# Side-chain swaps in a minibinder against a Chloroflexota decarboxylase

The target was 2-oxo-4-hydroxy-4-carboxy-5-ureidoimidazoline decarboxylase from a Chloroflexota bacterium.

Target sequence: MEQIPPIAELDALGATALAKALAPLFEGAPLFAARLGLDRPFGSYGALLERARVVALAMPEAEQIALLDAHPRIGAPPATVSPLSFREQGYDRETRDQPSDSVGDPAARTDPAASAEEEPARQQLAIELERLNAAYESRFGFRFVIHVAGRSRADIARVMEELLSAEGQDEKRRALNDVVNIAQDRLVRLRAAEAAG

Starting minibinder: SIVDYDDLSPDQREIYDRIREKLGGKISESEILEALDVDDLIQLAAIFADIDPEFSEELLDKASELKQELLKREREAA

Predicted structure:
Amino acid sequence: MEQIPPIAELDALGATALAKALAPLFEGAPLFAARLGLDRPFGSYGALLERARVVALAMPEAEQIALLDAHPRIGAPPATVSPLSFREQGYDRETRDQPSDSVGDPAARTDPAASAEEEPARQQLAIELERLNAAYESRFGFRFVIHVAGRSRADIARVMEELLSAEGQDEKRRALNDVVNIAQDRLVRLRAAEAAG
Amino acid sequence: SIVDYDDLSPDQREIYDRIREKLGGKISESEILEALDVDDLIQLAAIFADIDPEFSEELLDKASELKQELLKREREAA
């Protein structure tokens, strides 16, 4: 289970250890985490996230692209994403609908017609997401990143298509802001899990 | 040599070579810590993060020191 220390503990870490401790918030982004860590002590995670937004928007473009490219594609295979990304893409909700031990429950039987209609739609959505990811990356030169915030992948596909018309620098800024919004959501989840344990 | 160049990825080699050239063709710990700017120090520290974590820490500590000095100079110039 991924963990994040209390802010006072994080602020006391050495630079390398602090960068590693930030990995749950900023997966695959050790250079960004190192750059952010230069601003310690933060005093609160709210302050840390505010600094993260400033740093992400101000750092060299190559590092901005690397930060974006560290994120999985929307629709990436469930086995290839971290537990946090798995939940963020909604795969946990899909897998929770697996058959249960419902003895004699006729409602547990899936309507064959409804299942037949849903499967082609899921397959078409996966094809569309693959096309949109490729088009987006071709147009902008970086990975599509969005704070999903509970939206369906179908809703996200529609947003991706609309964003293909955005100006490149505006889209980069939007995506970088959402890296931090994702981190904020992760922080809330990680702190809630720690309090419950 | 402070690193086995053959162990670096192509992207890491590009960064390493640029820094080596900036330092006049030879990399030593003292020249790195005294001559590189914040961006260079952070990029070099990332290369060393798994190779020599103590040196990576020194690079990041120096980057932090330089950043604080630059911020101090900006406030005094305002």

Every structure here was computed, and every binding outcome was inferred from those structures rather than measured.

## Trial 1: p.Glu65Asp

The starting design served as the template, the best design so far. The swap p.Glu65Asp shortened an acidic side chain in binder helix 4 that had no steady contact with the target.

The predicted effect was neutral, and the template stayed as it was. Asp65 made no lasting contact either, so the interface probably had little to register.

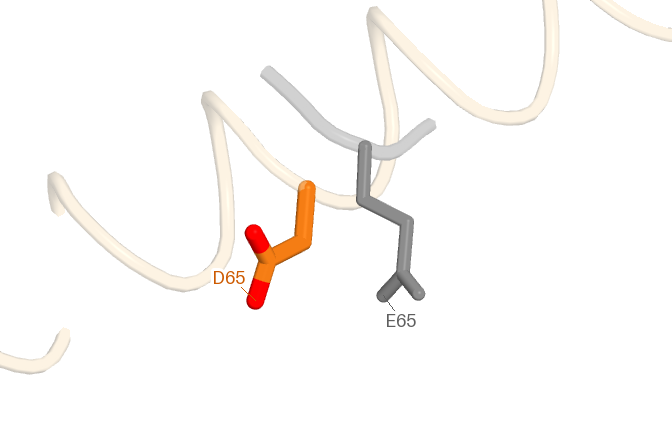
The p.Glu65Asp site, with the old side chain in gray and the new one in orange; target residues, blue in these close-ups, are too distant to appear. These views use one predicted model apiece and draw its polar contacts as dashes; only those that persist from model to model count as bonds in the text.

## Trial 2: p.Asp39Asn

Binder Asp39, in helix 3, formed a salt bridge with target Arg35. The swap p.Asp39Asn removed its charge while preserving its size.

The modelled interaction was essentially unchanged, and the swap was not kept. Asn39 hydrogen-bonded to the same arginine, and binder Gln43 settled against target Leu31. A neutral polar partner of this length appeared to serve Arg35 about as well as a charged one.

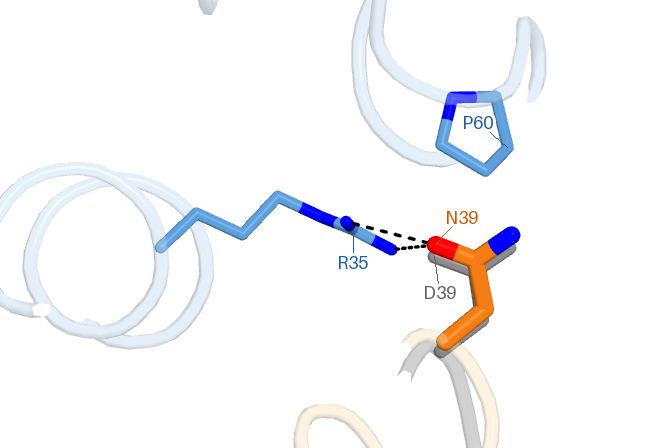
Close-up of p.Asp39Asn with target Arg35 and Pro60.

## Trial 3: p.Gln43Arg

Gln43, also in binder helix 3, only grazed target Leu31 and Glu63. With p.Gln43Arg, it became longer and positively charged.

This swap was predicted to improve binding, and it entered the template. Arg43 formed a salt bridge with target Glu63, although it also came near the like-charged target Arg35. A flexible, positive side chain near the glutamate plausibly offered enough attraction to outweigh that repulsion.

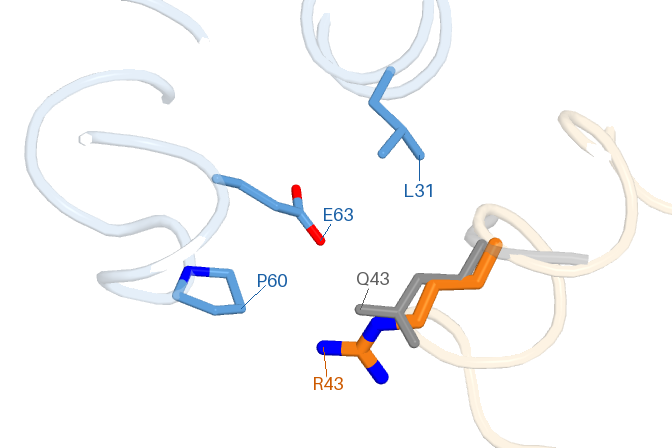
Close-up of p.Gln43Arg with target Leu31, Pro60 and Glu63.

## Trial 4: p.Glu57Asp

In binder helix 4, Glu57 lay against target Gly14 and Ala15, and hydrogen-bonded to the backbone of Ala15 and Thr16 and to the Thr16 side chain. The swap p.Glu57Asp shortened it by one methylene group.

The modelled interaction became much stronger, and this design became the template. Asp57 concentrated on target Thr16, bonding to its backbone and side chain while also engaging it through the binder's own backbone. Binder Ser56 now packed against and hydrogen-bonded to Thr16, and the backbone of binder Ala49 bonded to target Lys20. The shorter side chain probably let the binder sit closer, bringing these neighbours within reach.

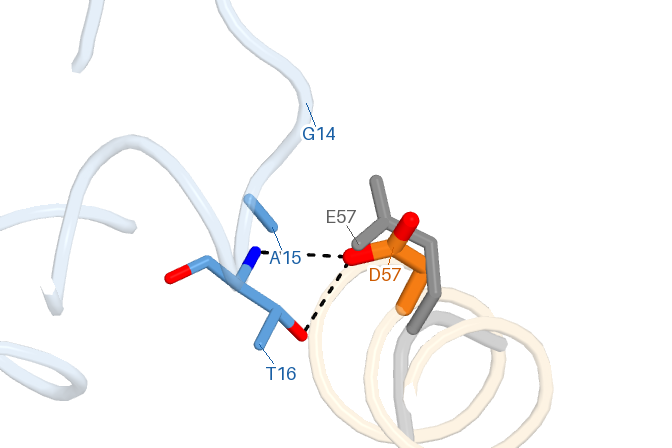
Close-up of p.Glu57Asp with target Gly14, Ala15 and Thr16.

## Trial 5: p.Ser56Ile

Binder Ser56, in helix 4, rested against target Thr16 and shared a hydrogen bond with it. The swap p.Ser56Ile replaced this small polar residue with a branched hydrophobic one.

By the model, the variant was far less likely to bind, and it was dropped. No reliable pose emerged, so the contacts of Ile56 could not be read. Losing the hydroxyl and adding bulk at a close approach could each have contributed.

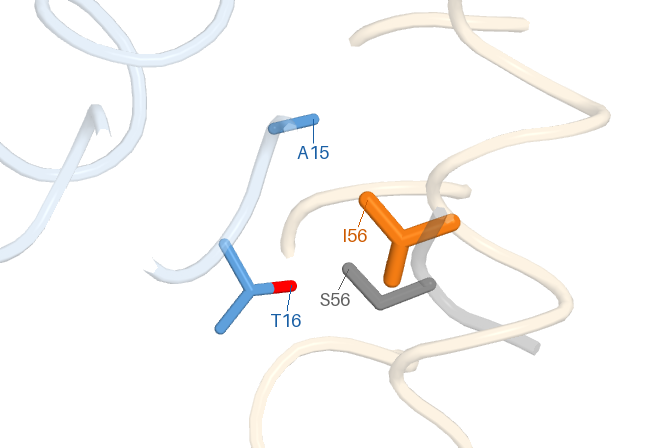
Close-up of p.Ser56Ile with target Ala15 and Thr16.

## Trial 6: p.Gln68Arg

The swap p.Gln68Arg added a positive charge in binder helix 4, where Gln68 had no consistent target contact.

Predicted binding stayed about level, and the template was retained. Arg68 just brushed target Leu38, while binder Lys67 no longer sat near the like-charged target Arg51. Both shifts were apparently too marginal to matter.

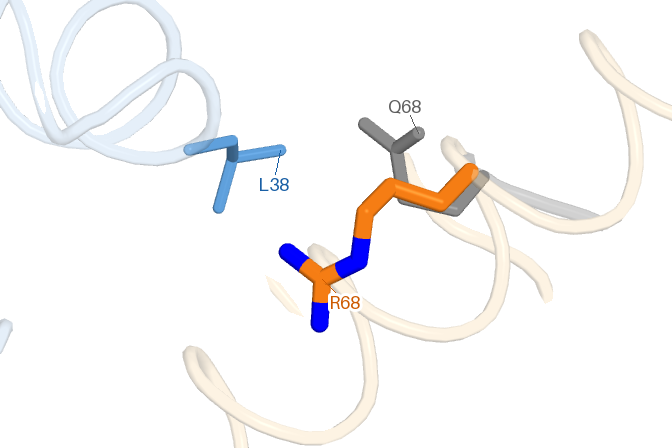
Close-up of p.Gln68Arg with target Leu38.

## Trial 7: p.Lys62Arg

Binder Lys62, in helix 4, had no stable partner on the target. The swap p.Lys62Arg exchanged one basic side chain for another.

The design was about as likely to bind as before, by the model, so Lys62 stayed. Arginine offers more hydrogen-bond donors than lysine, but here it found nothing on the target to hold.

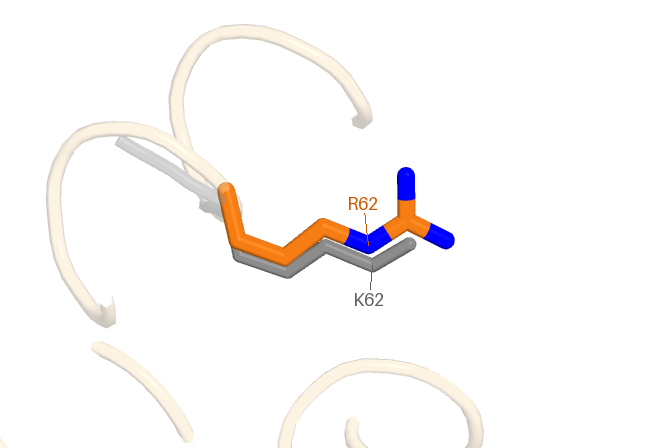
Close-up of p.Lys62Arg, with no target residue near enough to draw.

## Trial 8: p.Pro53Ala

Pro53, early in binder helix 4, made only glancing contact with target Thr16. The swap p.Pro53Ala removed its ring and the constraint that the ring places on the backbone.

No appreciable effect on binding was predicted, and the swap was set aside. Ala53 touched Thr16 just as lightly, suggesting that the modelled pose did not rely on proline's rigidity.

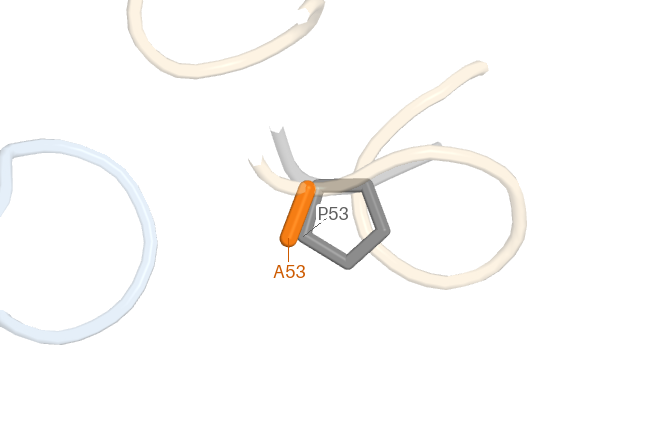
Close-up of p.Pro53Ala, with no target residue within drawing range.

## Trial 9: p.Glu76Arg

Near the binder's C-terminus, Glu76 made no steady contact with the target. The swap p.Glu76Arg reversed its charge.

The modelled interaction grew neither stronger nor weaker, leaving the template in place. Arg76 also stayed clear of the target, probably too far away for its charge to count.

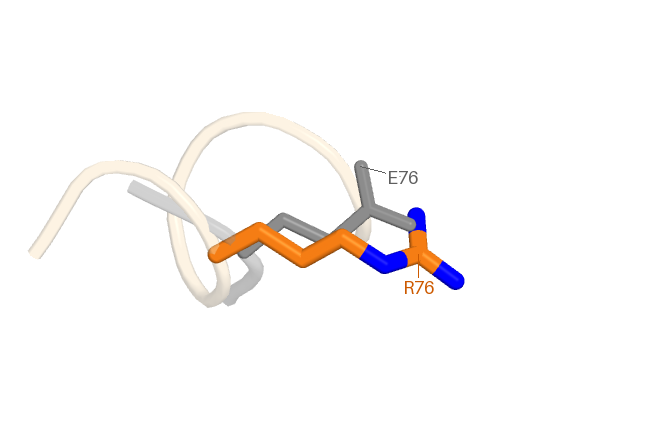
Close-up of p.Glu76Arg, with no target residue close enough to show.

## Trial 10: p.Leu60Ile

Binder Leu60, in helix 4, nestled against a hydrophobic patch formed by target Ala15, Ala34 and Leu38. The swap p.Leu60Ile kept its size and nonpolar character but moved the branch point nearer the backbone.

The predicted effect was negative, and Leu60 was retained. Ile60 packed only against Ala15, and binder Ala63 lost its contact with target Leu38. Hydrophobicity alone seemed insufficient: leucine's shape probably let it span the patch.

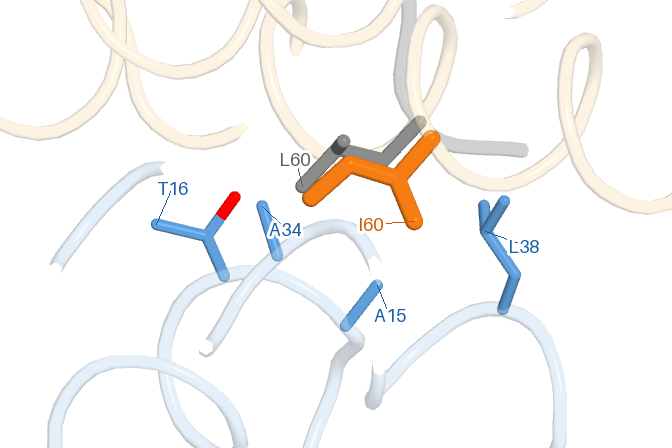
Close-up of p.Leu60Ile with target Ala15, Thr16, Ala34 and Leu38.

## Trial 11: p.Asp39Glu

In the template, binder Asp39 paired with target Arg35 and lay near the like-charged target Glu63. The swap p.Asp39Glu lengthened it without altering its charge.

The change was predicted to impair binding and was not carried forward. Glu39 had the same attractive and repulsive neighbours, and binder Asp57 gained a hydrogen bond to the backbone of target Ala15, so the contacts did not explain the decline. Since asparagine had been tolerated on an earlier template, length may have mattered more than charge here.

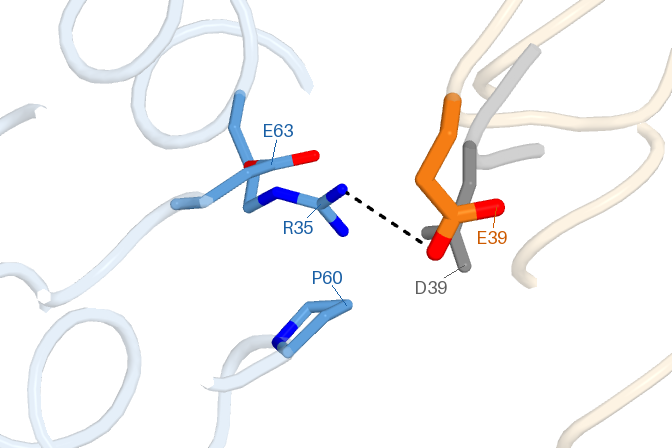
Close-up of p.Asp39Glu with target Arg35, Pro60 and Glu63.

## Trial 12: p.Leu60Glu

The swap p.Leu60Glu put a carboxylate where binder Leu60 covered target Ala15, Ala34 and Leu38.

The modelled interaction became much weaker, and the swap was discarded. Glu60 still reached the same residues, but placing a charge against a nonpolar surface probably carried a heavy cost in lost hydration.

Helix 3 contacts shifted too. Binder Ala49 and Asp50 lost their hydrogen bond and salt bridge, respectively, to target Lys20, and binder Arg43 approached target Arg35. Binder Ile42 gained packing on target Ala34 and binder Asp39 moved away from target Glu63, apparently without making up the loss.

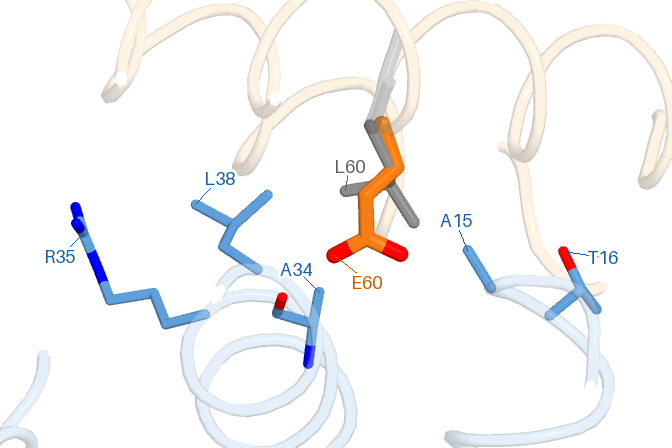
Close-up of p.Leu60Glu with target Ala15, Thr16, Ala34, Arg35 and Leu38.

## Trial 13: p.Arg43Lys

Binder Arg43 held a salt bridge with target Glu63. The swap p.Arg43Lys kept the positive charge on a somewhat shorter side chain.

Binding was predicted to be much the same, and Arg43 remained in the template. Lys43 only skimmed target Leu31 and Glu63, without a salt bridge. This suggested that a positive charge in the vicinity mattered more than the exact pairing.

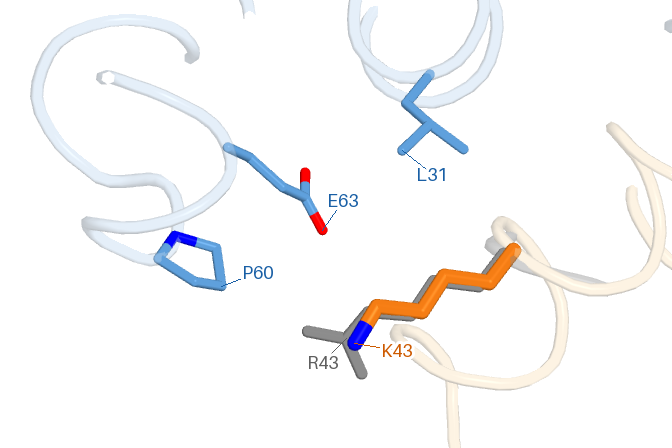
Close-up of p.Arg43Lys with target Leu31, Pro60 and Glu63.

## Trial 14: p.Ala63Phe

Binder Ala63, in helix 4, packed against target Leu38. The swap p.Ala63Phe enlarged its methyl side chain with an aromatic ring.

The predicted effect was strongly negative, so the template stood. The model could not place the binder with confidence. Where alanine already reached the target, there was probably no room for phenylalanine.

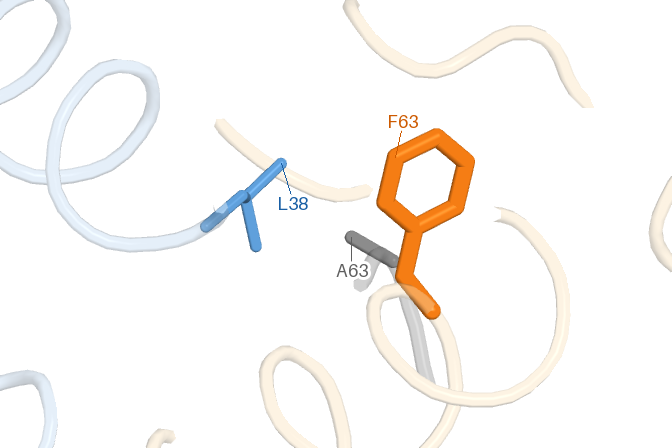
Close-up of p.Ala63Phe with target Leu38.

## Trial 15: p.Ala46Lys

In binder helix 3, Ala46 lightly touched target Leu31. The swap p.Ala46Lys introduced a long, positively charged side chain.

By the model, this design was less likely to bind, and it was not adopted. Lys46 packed against target Pro30 and Leu31 but formed no salt bridge. The added contact may not have repaid the cost of confining a flexible, charged residue beside nonpolar ones.

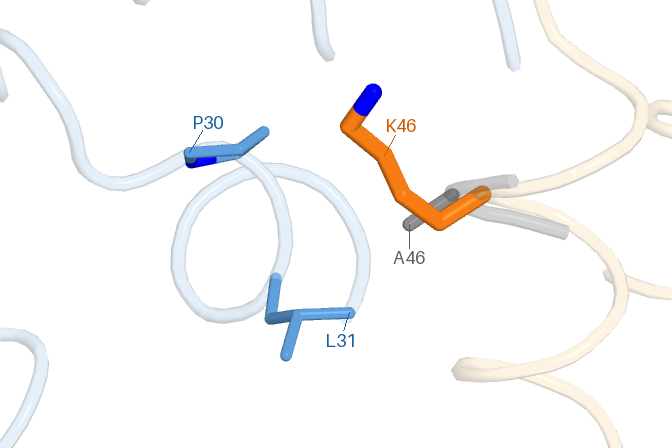
Close-up of p.Ala46Lys with target Pro30 and Leu31.

## Trial 16: p.Ala49Thr

Binder Ala49, in helix 3, hydrogen-bonded through its backbone to target Lys20. The swap p.Ala49Thr gave it a branched side chain bearing a hydroxyl.

The modelled interaction held roughly steady, and Ala49 was kept. Thr49 packed on target Thr16 and Lys20 in place of the backbone bond, and binder Asp57 gained a hydrogen bond to the backbone of target Ala15. The gains and the loss seemed to cancel.

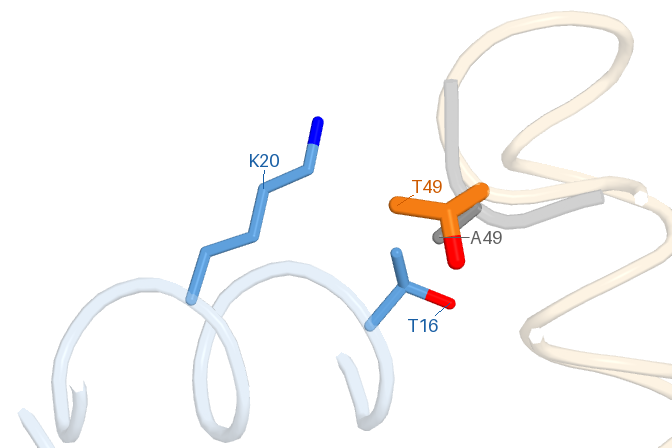
Close-up of p.Ala49Thr with target Thr16 and Lys20.

## Trial 17: p.Arg43Trp

The swap p.Arg43Trp replaced the binder arginine that paired with target Glu63 with a large, uncharged aromatic residue.

Binding was predicted to suffer, and the template kept its arginine. Trp43 packed against target Leu31 and Glu63 and hydrogen-bonded to the glutamate. As arginine had outperformed both glutamine and tryptophan while lysine matched it, the lost positive charge was the likeliest cause.

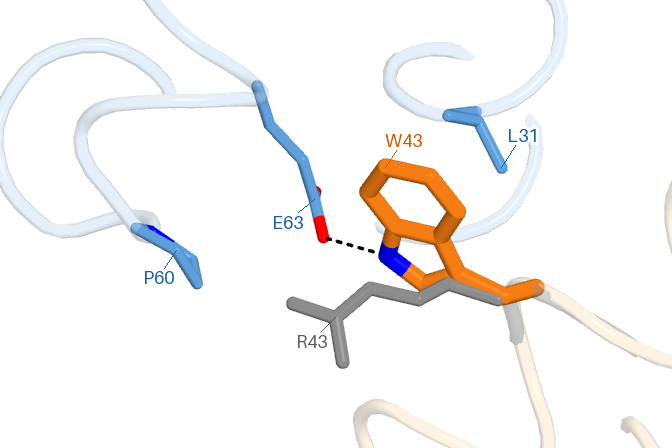
Close-up of p.Arg43Trp with target Leu31, Pro60 and Glu63.

## The final design

The best design was the template from trial 4, carrying p.Gln43Arg and p.Glu57Asp. Its interface was predicted with confidence and, by the model, it was far more likely to bind than the starting design.

Final minibinder: SIVDYDDLSPDQREIYDRIREKLGGKISESEILEALDVDDLIRLAAIFADIDPEFSDELLDKASELKQELLKREREAA

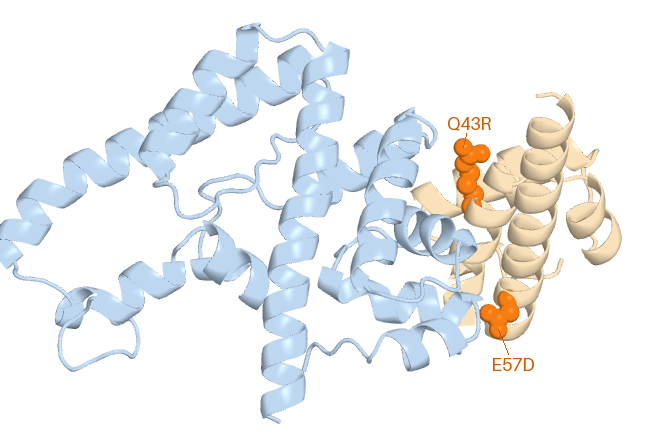
The final complex, with the target in pale blue, the binder in pale orange and the side chains from p.Gln43Arg and p.Glu57Asp as orange spheres.

## What the predictions favored

Around target Thr16, the predictions favored short polar side chains. Aspartate at binder position 57 gave the largest gain, with Ser56 bonding alongside it; isoleucine at 56 was very poorly tolerated.

The patch of target Ala15, Ala34 and Leu38 called for a closely fitted hydrophobic surface: leucine at binder position 60 and a small residue such as alanine at 63. The predictions argued against early branching or an acidic group at 60, and against aromatic bulk at 63.

Near target Glu63 and Arg35, they favored arginine or lysine at binder position 43 over glutamine or tryptophan, and a short aspartate or asparagine at 39 over glutamate. Beside target Leu31, alanine at binder position 46 was preferred to lysine.

Other contacts supported the final model but were never swapped directly. Binder Ile42 packed on target Arg35 and Leu38, and binder Ser64 bonded to the Leu38 backbone. Binder Asp50, Asp61 and Lys67 formed salt bridges with target Lys20, Arg40 and Asp39, respectively.

The swaps tried at binder positions 49, 53, 62, 65, 68 and 76 made little predicted difference. Extra contact was no guarantee of a gain: the predictions favored side chains whose length, shape and charge matched the target surface directly opposite.